An arginine stands in the loop just past the first helix of this target, a nitroreductase from Chloroflexota. Its long, positively charged side chain follows a stretch rich in isoleucine and valine. The binder is a 66-residue minibinder with two helices.

Target sequence: MQFRFNVIRVISKIHGYIYSGSGGRIGKKLGNQDIALLTTIGRKSGKRRNVPLAVIGHEEKYLIIGSFGGSPVHPAWFLNVESNPDVQIRLGSKVINASASIIRKSDDEYEKLWNKAVSVYQGFDSYKRATDREIPIIVLSPEN

Starting binder: QEEEERSAERLRRLLAEFQRFQRIFIKELVEEAEKSDDEDAEEAIFLAELYFMFTEQEFYEELEAQ

Structure prediction before any mutation:
């Protein structure tokens, strides 16, 4: 089965429904300026690996949520970050070198950052309820 | 003012439907990915999350403008 084609088909139908139902106010233009390209070093290959992710701005840093849709396993990019915290973020034409810090559920600031993420996208709570995996929060600190 | 309140109410209802679509679709996609060792499944989940997150943000912005 080709998951990508199935996702595109379903999303197109949902998008059409939302666009029509909102009178064209929702979904007439989806910019990609808020989409980040995260570059990590593959933990097995040592090669650069790119993944498109959303980032949340936070105090001149960026948050990435390792939600992976509520999957019981961590996404590959998270495992790469655990192995090598030196990453790159591309935001449009801007490329930023950053150092990753992993915030786990046991850390004092986890709840605060989680609540901030949910304020941006309620679906993070849905993903958290869907799994027993402790979803990590990654704080990216831009380097000089 | 009354038109703005009715418009906001319609948008909130549409957002609730959208969030229901998100919950159902993401759950099904993750469950299908667990049955398959397809690298496309991981990327498909990321793309779906991006779409739902950005579109939900658009709803919030439009509701604040009301």
């Amino acid at each position: 089965m080709q998951f990508r084609f199935n996702v595109i088909r379903v999303i197109s139908k949902i998008h059409g429904y939302i666009y029509s139902g909102s009178g064209g106010r929702i979904g007439k233009k989806l910019g990609n300026q808020d989409i980040a390209l995260l570059t990590t070093i593959g933990r097995k290959s040592g090669k650069r690996r790119n993944v498109p992710l959303a980032v949340i701005g936070h105090e001149e840093k960026y948050l990435i949520i390792g939600s992976f849709g509520g999957s019981p396993v961590h996404p590959a990019w998270f495992l790469n970050v655990e192995s090598n915290p030196d990453v790159q973020i591309r935001l449009g034409s801007k490329v930023i070198n950053a150092s990753a810090s992993i915030i786990r559920k046991s850390d004092d600031e986890y709840e605060k950052l989680w609540n901030k993420a949910v304020s941006v996208y309620q679906g993070f709570d849905s993903y958290k309820r869907a799994t027993d995996r402790e979803i990590p929060i990654i704080v990216l600190s831009p380097e000089n | 003012q009354e038109e703005e309140e009715r418009s906001a109410e319609r948008l909130r209802r549409l957002l609730a439907e959208f969030q229901r679509f998100q919950r159902i679709f993401i759950k099904e996609l993750v469950e299908e990915a667990e049955k398959s060792d397809d690298e496309d499944a991981e990327e498909a989940i990321f793309l779906a999350e991006l779409y739902f997150m950005f579109t939900e943000q658009e709803f919030y912005e439009e509701l604040e403008a009301q």

All structures and outcomes here are computed, so every effect on binding is a prediction that no experiment has tested. The starting design has no reliable placement on the target. Each mutant is made from the best design so far and compared with it.

The first mutant combines L11E in binder helix 1 with E49D in helix 2. With the binder unplaced, neither old residue has a known partner. The pair scores below the starting design and is dropped. The mutant finds no dependable position either, so contacts cannot explain the decline.

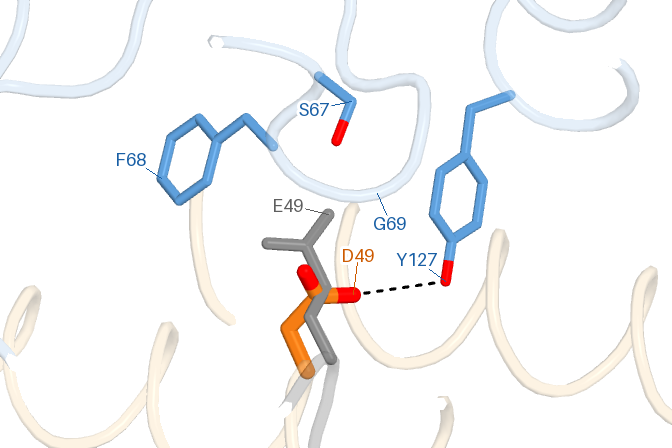
The E49D swap with target S67, F68, G69 and Y127, colored as in all close-ups: old side chain gray, new one orange, target residues blue. Each close-up shows one of several predicted models, with close polar atoms joined by dashes; only those that persist from model to model count as bonds in the text.

L11Q replaces the same leucine with a neutral polar residue. The swap is predicted to be harmless but brings no gain, and the starting design stays. Binder Q11 only grazes target R25, probably too lightly to matter.

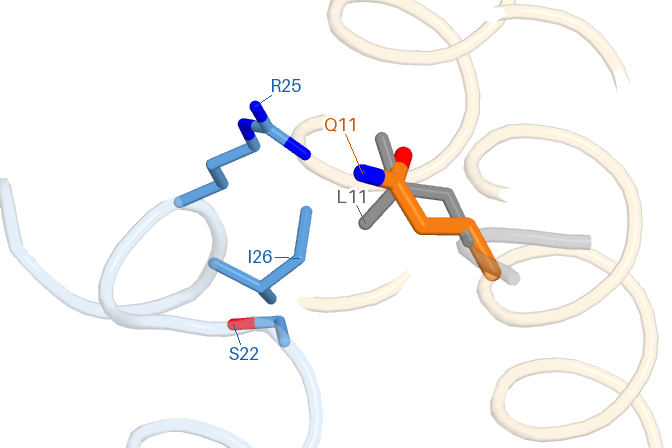
The L11Q swap with target S22, R25 and I26.

E43Q removes a negative charge from helix 2, at another position with no established partner. By the model, this mutant is more likely to bind, and it becomes the best design so far. Binder Q43 makes no lasting contact with the target, so the benefit may be indirect, perhaps from easing repulsion within a very acidic binder.

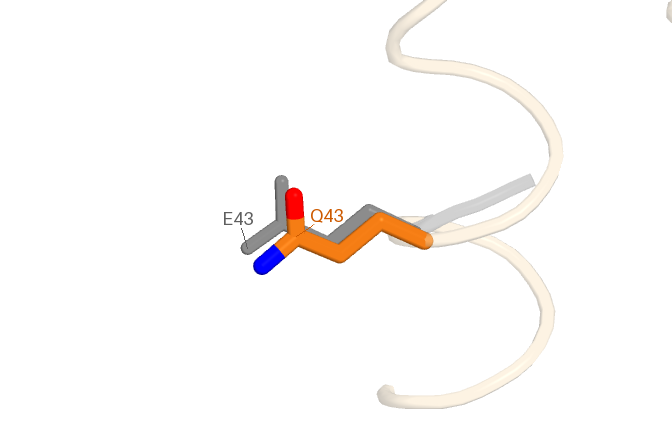
The E43Q swap, with the old binder laid onto the new pose and no target residue near enough to draw.

F54Q and E58Q come together in helix 2. Binder F54 has no regular partner, while E58 rests on target I26 and hydrogen-bonds to the backbone of G27. The mutant scores above the best design so far, and both swaps are carried forward. Q54 brushes target G31, and Q58 keeps the glutamate's contacts while adding a hydrogen bond to the backbone of target K29. Elsewhere, binder L11 meets target I26, and binder E62 forms a salt bridge with target R25. An amide can both donate and accept hydrogen bonds, which plausibly suits exposed loop backbone, though neither swap can be credited alone.

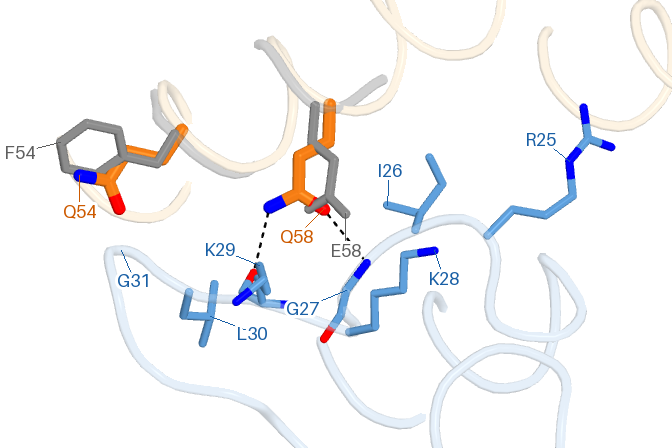
The E58Q and F54Q swaps beside the target loop from R25 to G31.

Q1M changes the binder's first residue, and I24G changes the middle of helix 1. Neither old side chain holds on to the target. The mutant is far less likely to bind, by the model, and is set aside. It no longer has a trustworthy pose. Glycine tends to destabilize helices, so I24G is the likelier cause.

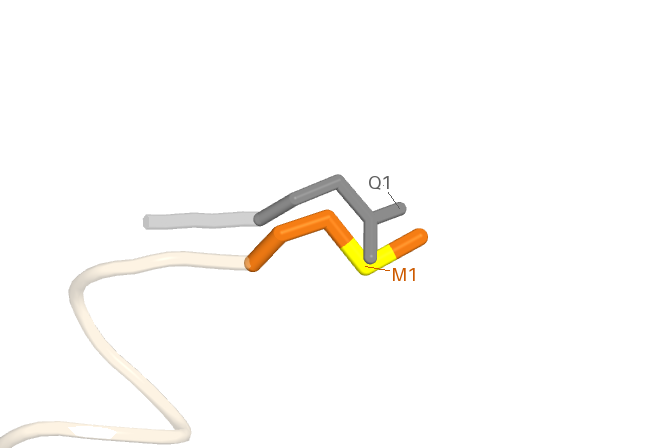
The Q1M swap, with no target residue within drawing range.

S7W and E62Q alter two partners of target R25. Binder S7 hydrogen-bonds to it, while E62 forms the salt bridge and lies against both R25 and target I26. The pair is predicted to be very harmful and is not kept. The binder loses its defined placement, possibly because tryptophan crowds the arginine just as glutamine removes the charge that attracts it.

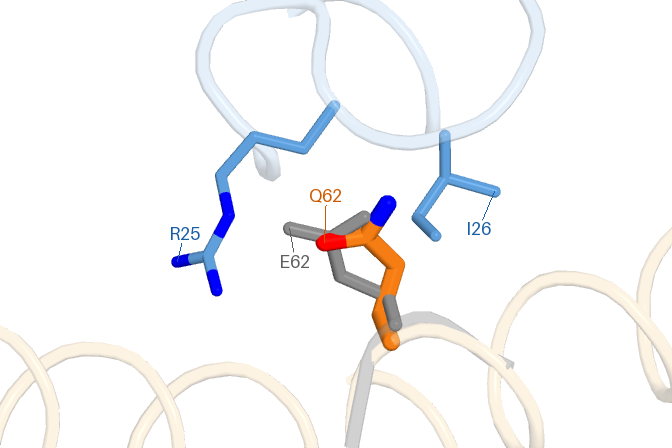
The E62Q swap with target R25 and I26, the mutant laid onto the earlier design's pose.

F25L and Y51F act on the hydrophobic face of the target helix. Binder F25 covers target V7, V10 and I11, and binder Y51 lies on target I11, H15 and L30, with a hydrogen bond to H15. The mutant scores about level with the best design so far, which stays in place. L25 no longer reaches target V7, while F51 gives up the hydrogen bond and adds target I14. Binder Q54 gains a hydrogen bond to the backbone of target G31, but binder F52 leaves target I14 and the E62 salt bridge lapses. Gains and losses may simply cancel.

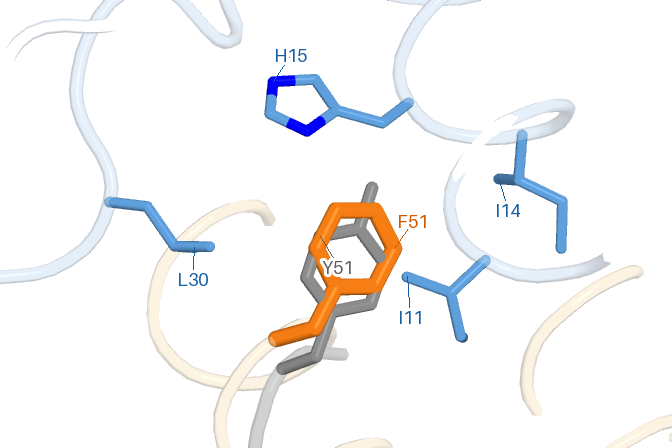
The Y51F swap with target I11, I14, H15 and L30.

E17F and L29F add aromatic rings to helix 1, where binder E17 hydrogen-bonds to target Y17 and binder L29 touches target F3 and V7. The model rates this mutant less likely to bind, and it is dropped. F17 lies against target I14 and Y17, and F29 keeps the leucine's partners. Binder F21 shifts from target Y17 to V10 and binder A48 meets target I11, while F52 again loses target I14 and E62 its salt bridge. The added bulk may disturb neighboring side chains, but the contacts do not single out a cause.

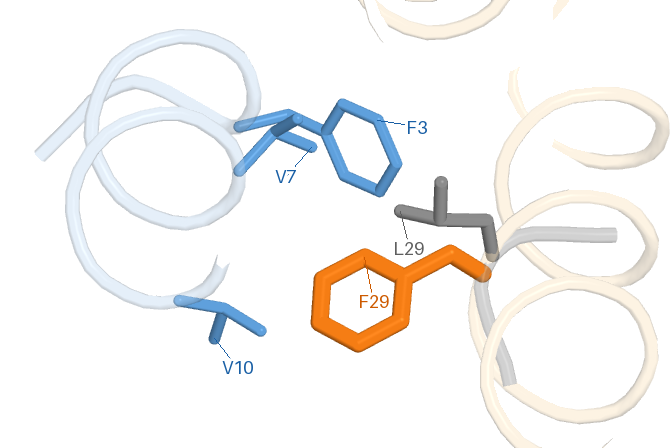
The L29F swap with target F3, V7 and V10.

F52W enlarges a helix 2 ring that sits on target I11 and I14. This single swap is predicted to be harmful, so phenylalanine stays. W52 touches only I14, and although binder D40 now meets target R4, the salt bridge from binder E62 to target R25 is lost. Tryptophan may be too large to seat well here.

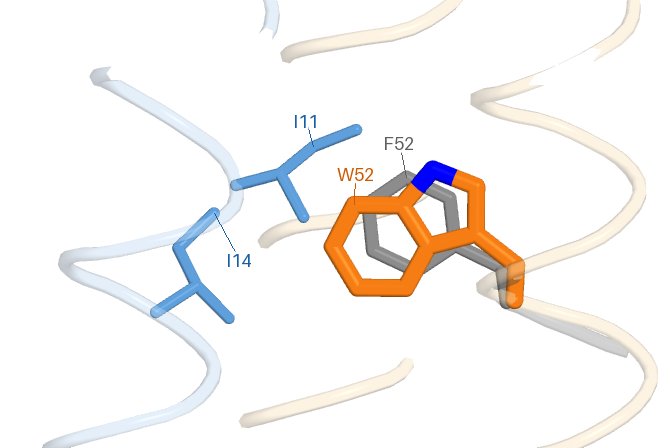
The F52W swap with target I11 and I14.

L14V and F18V shorten neighboring side chains on helix 1. Binder L14 nestles among target Y17, I18, G21 and S22, and binder F18 covers target I14 and I18. The mutant scores far below the best design so far and is discarded. No reliable pose remains. Valine has less reach and favors helices less than either residue, so the pair probably leaves this hydrophobic patch poorly filled.

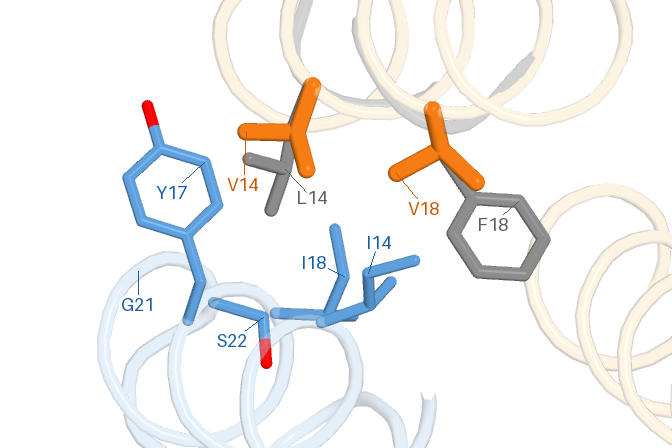
The L14V and F18V swaps with target I14, Y17, I18, G21 and S22, the mutant laid onto the earlier design's pose.

Y51F returns, now with D38S in the loop between the binder's helices. Binder D38 only skims target M1, and Y51 has its packing on target I11, H15 and L30 and its hydrogen bond to H15. Together the swaps are predicted to be helpful, and both join the best design so far. F51 again adds target I14, while S38 has no steady partner. Nearby, binder S36 settles on target F3, and binder D40 touches target M1 and hydrogen-bonds to the backbone of F3. Binder F25 and F52 both let go of target I11. The hydroxyl at binder position 51 seems dispensable, and serine may help the loop approach the target, but their shares cannot be separated.

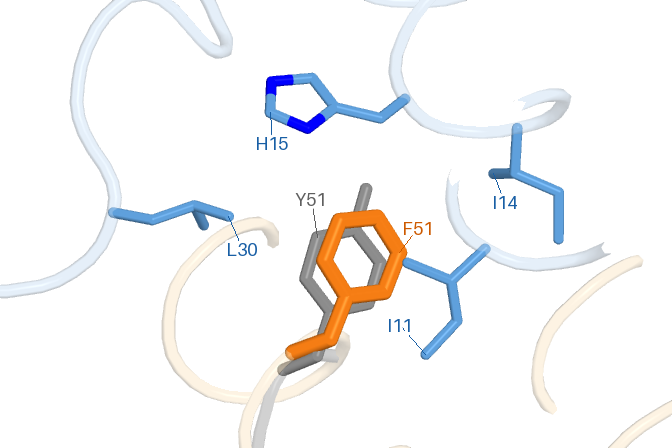
The Y51F swap among target I11, I14, H15 and L30.

L11F and F25L exchange residue types along helix 1. Binder L11 leans on target R25 and I26, and binder F25 on target V7 and V10. By the model, binding becomes much less likely, and neither swap is kept. The pose shifts: F11 meets target S22 and R25, L25 retains only target V10, and binder F52 loses target I14. Binder I26 and V30 now touch target G69, with that isoleucine also reaching target Y127. Since F25L was tolerated in another pairing, the bulky ring at position 11 is the stronger suspect.

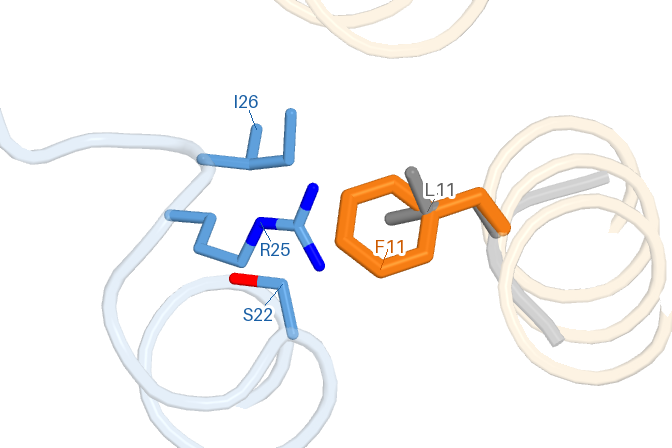
The L11F swap with target S22, R25 and I26, the old binder laid onto the new pose.

E17L and E62R replace two glutamates. Binder E17 touches and hydrogen-bonds to target Y17, and binder E62 rests on target R25 and I26. The result scores far below the best design so far and is dropped. The model cannot place this binder with confidence. Repulsion between the new arginine and target R25 is a plausible reason, though E17L may contribute.

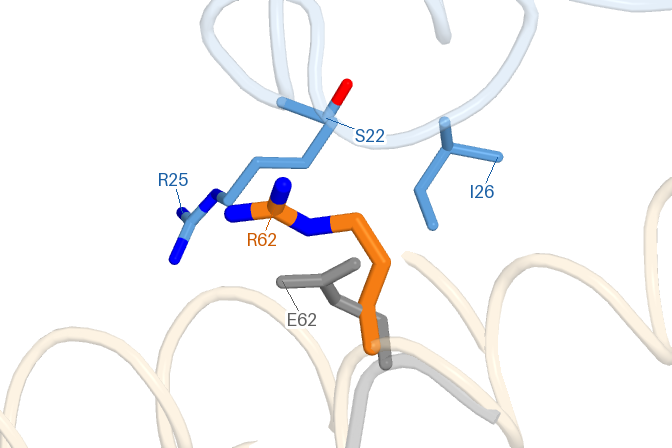
The E62R swap with target S22, R25 and I26, the mutant laid onto the earlier design's pose.

E32W changes a helix 1 residue lying against target F3, and F52L shrinks the helix 2 side chain on target I14. The combination is predicted to be harmful and is left behind. W32 still touches only F3, and L52 has no lasting target contact. Binder F21 gains target V10 and binder D40 gains target Q2, but binder F25 and L29 lose target V7, and binder S36 loses F3. Leucine may be too small for position 52, and tryptophan may displace its neighbors.

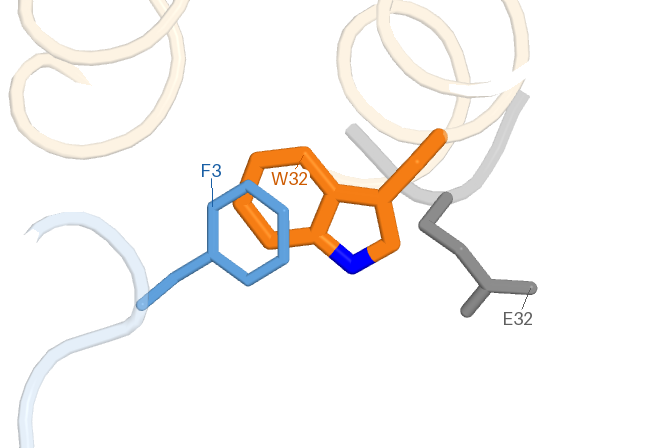
The E32W swap with target F3.

S7E and T55I change one residue in each helix. Binder S7 hydrogen-bonds to target R25, and binder T55 makes only glancing contact with target I26 and L30. This mutant is more likely to bind, by the model, and becomes the best design so far. E7 lies along R25 and forms a salt bridge with it, while I55 packs against L30. Binder D40 trades target M1 for Q2 and loses a salt bridge to target R4. Either swap could explain the gain, since one matches a positive charge and the other a hydrophobic side chain.

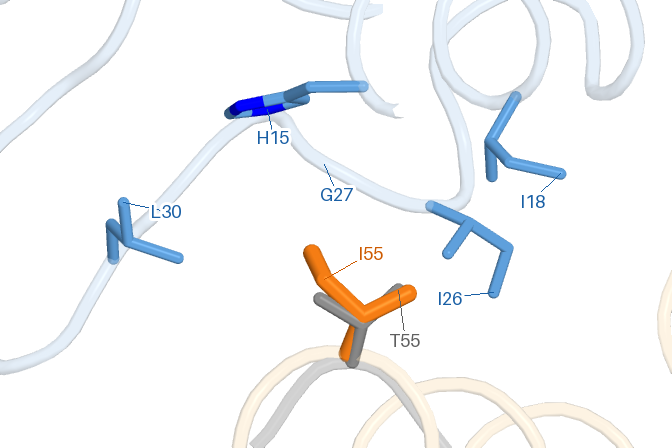
The T55I swap with target H15, I18, I26, G27 and L30.

I24G reappears with E56D in helix 2, and neither old residue has a steady target partner. The mutant scores far below the best design so far and is not carried forward. G24 still has no partner, D56 touches target Y121, and binder D40 and Q43 engage target R4. However, binder F52 loses target I14 and binder I55 loses target L30. Both mutants containing I24G fare badly, which suggests that the isoleucine supports the binder's fold, although aspartate also suits helices less than glutamate does.

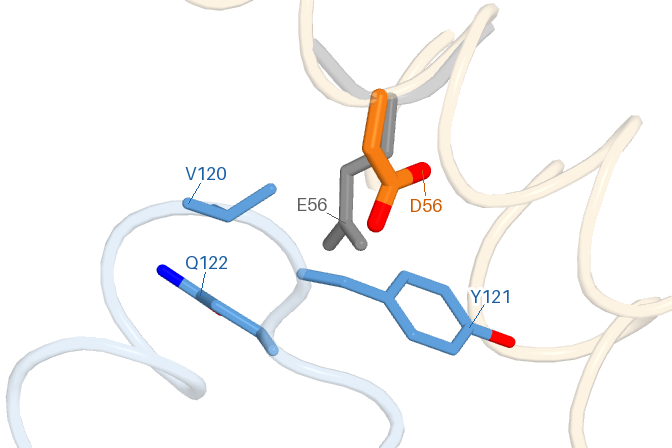
The E56D swap with target V120, Y121 and Q122, the old binder laid onto the new pose.

E17Y and S36R both fall in helix 1, where binder E17 hydrogen-bonds to target Y17 and binder S36 touches target F3. The pair is predicted to be harmless without being helpful, so the best design so far stands. The new tyrosine packs on target I14 and Y17, and R36 stays on F3. Binder D40 gains a salt bridge and a backbone hydrogen bond with target R4, while binder L47 loses target V7 and binder F52 loses target I14. The new contacts seem only to offset the old.

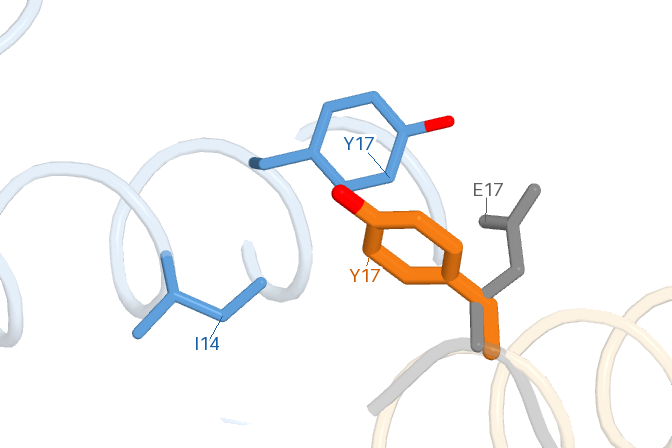
The E17Y swap with target I14 and Y17.

E31A trims a helix 1 glutamate that has no regular contact with the target. The mutant is about as likely to bind as before, by the model, and is not adopted. A31 also stays clear of the target, and a salt bridge from binder D40 to target R4 brings no evident benefit. Alanine suits helices, which may explain why it is tolerated.

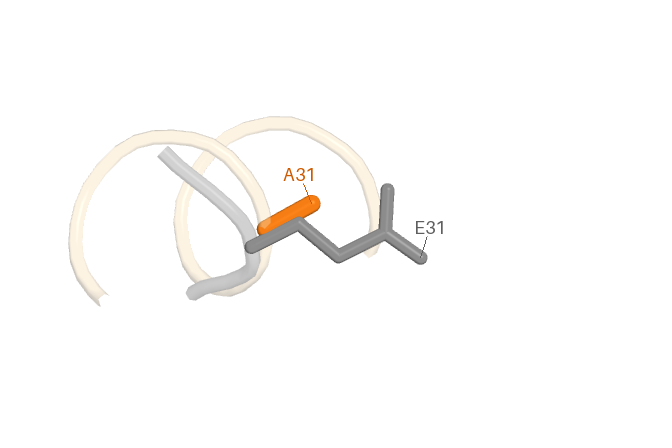
The E31A swap, with no target residue close enough to show.

The best design overall carries S7E, D38S, E43Q, Y51F, F54Q, T55I and E58Q. It scores far above the starting design, and its predicted interface is confident.

Final binder: QEEEEREAERLRRLLAEFQRFQRIFIKELVEEAEKSDSEDAEQAIFLAELFFMQIEQQFYEELEAQ

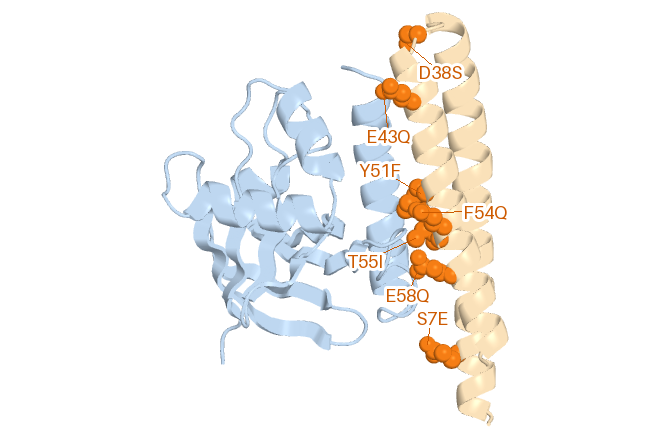
The whole final complex, with the target pale blue, the binder pale orange and side chains that differ from the start as orange spheres.

The predictions favor a binder that lays hydrophobic side chains along the target's first helix. Binder L14, F18, F21, F52 and F59 cover the patch around target I14, Y17 and I18. Binder F25, L29, A44 and L47 gather at target V7, and F51 spans target I11, I14, H15 and L30. Size seems to matter, with phenylalanine preferred at binder position 52 over tryptophan and probably over leucine. Binder E32, S36, D40, A41 and A44 surround target F3.

At the target loop, the models favor glutamates at binder positions 7 and 62 for target R25, glutamine at 58 for the backbone of target G27 and K29, and isoleucine at 55 for target L30. They weigh against glycine at binder position 24, valines at 14 and 18, large rings at 7 and 11, and removing or reversing the negative charge at 62. Most of these preferences come from paired swaps, so the case for any single residue remains an inference.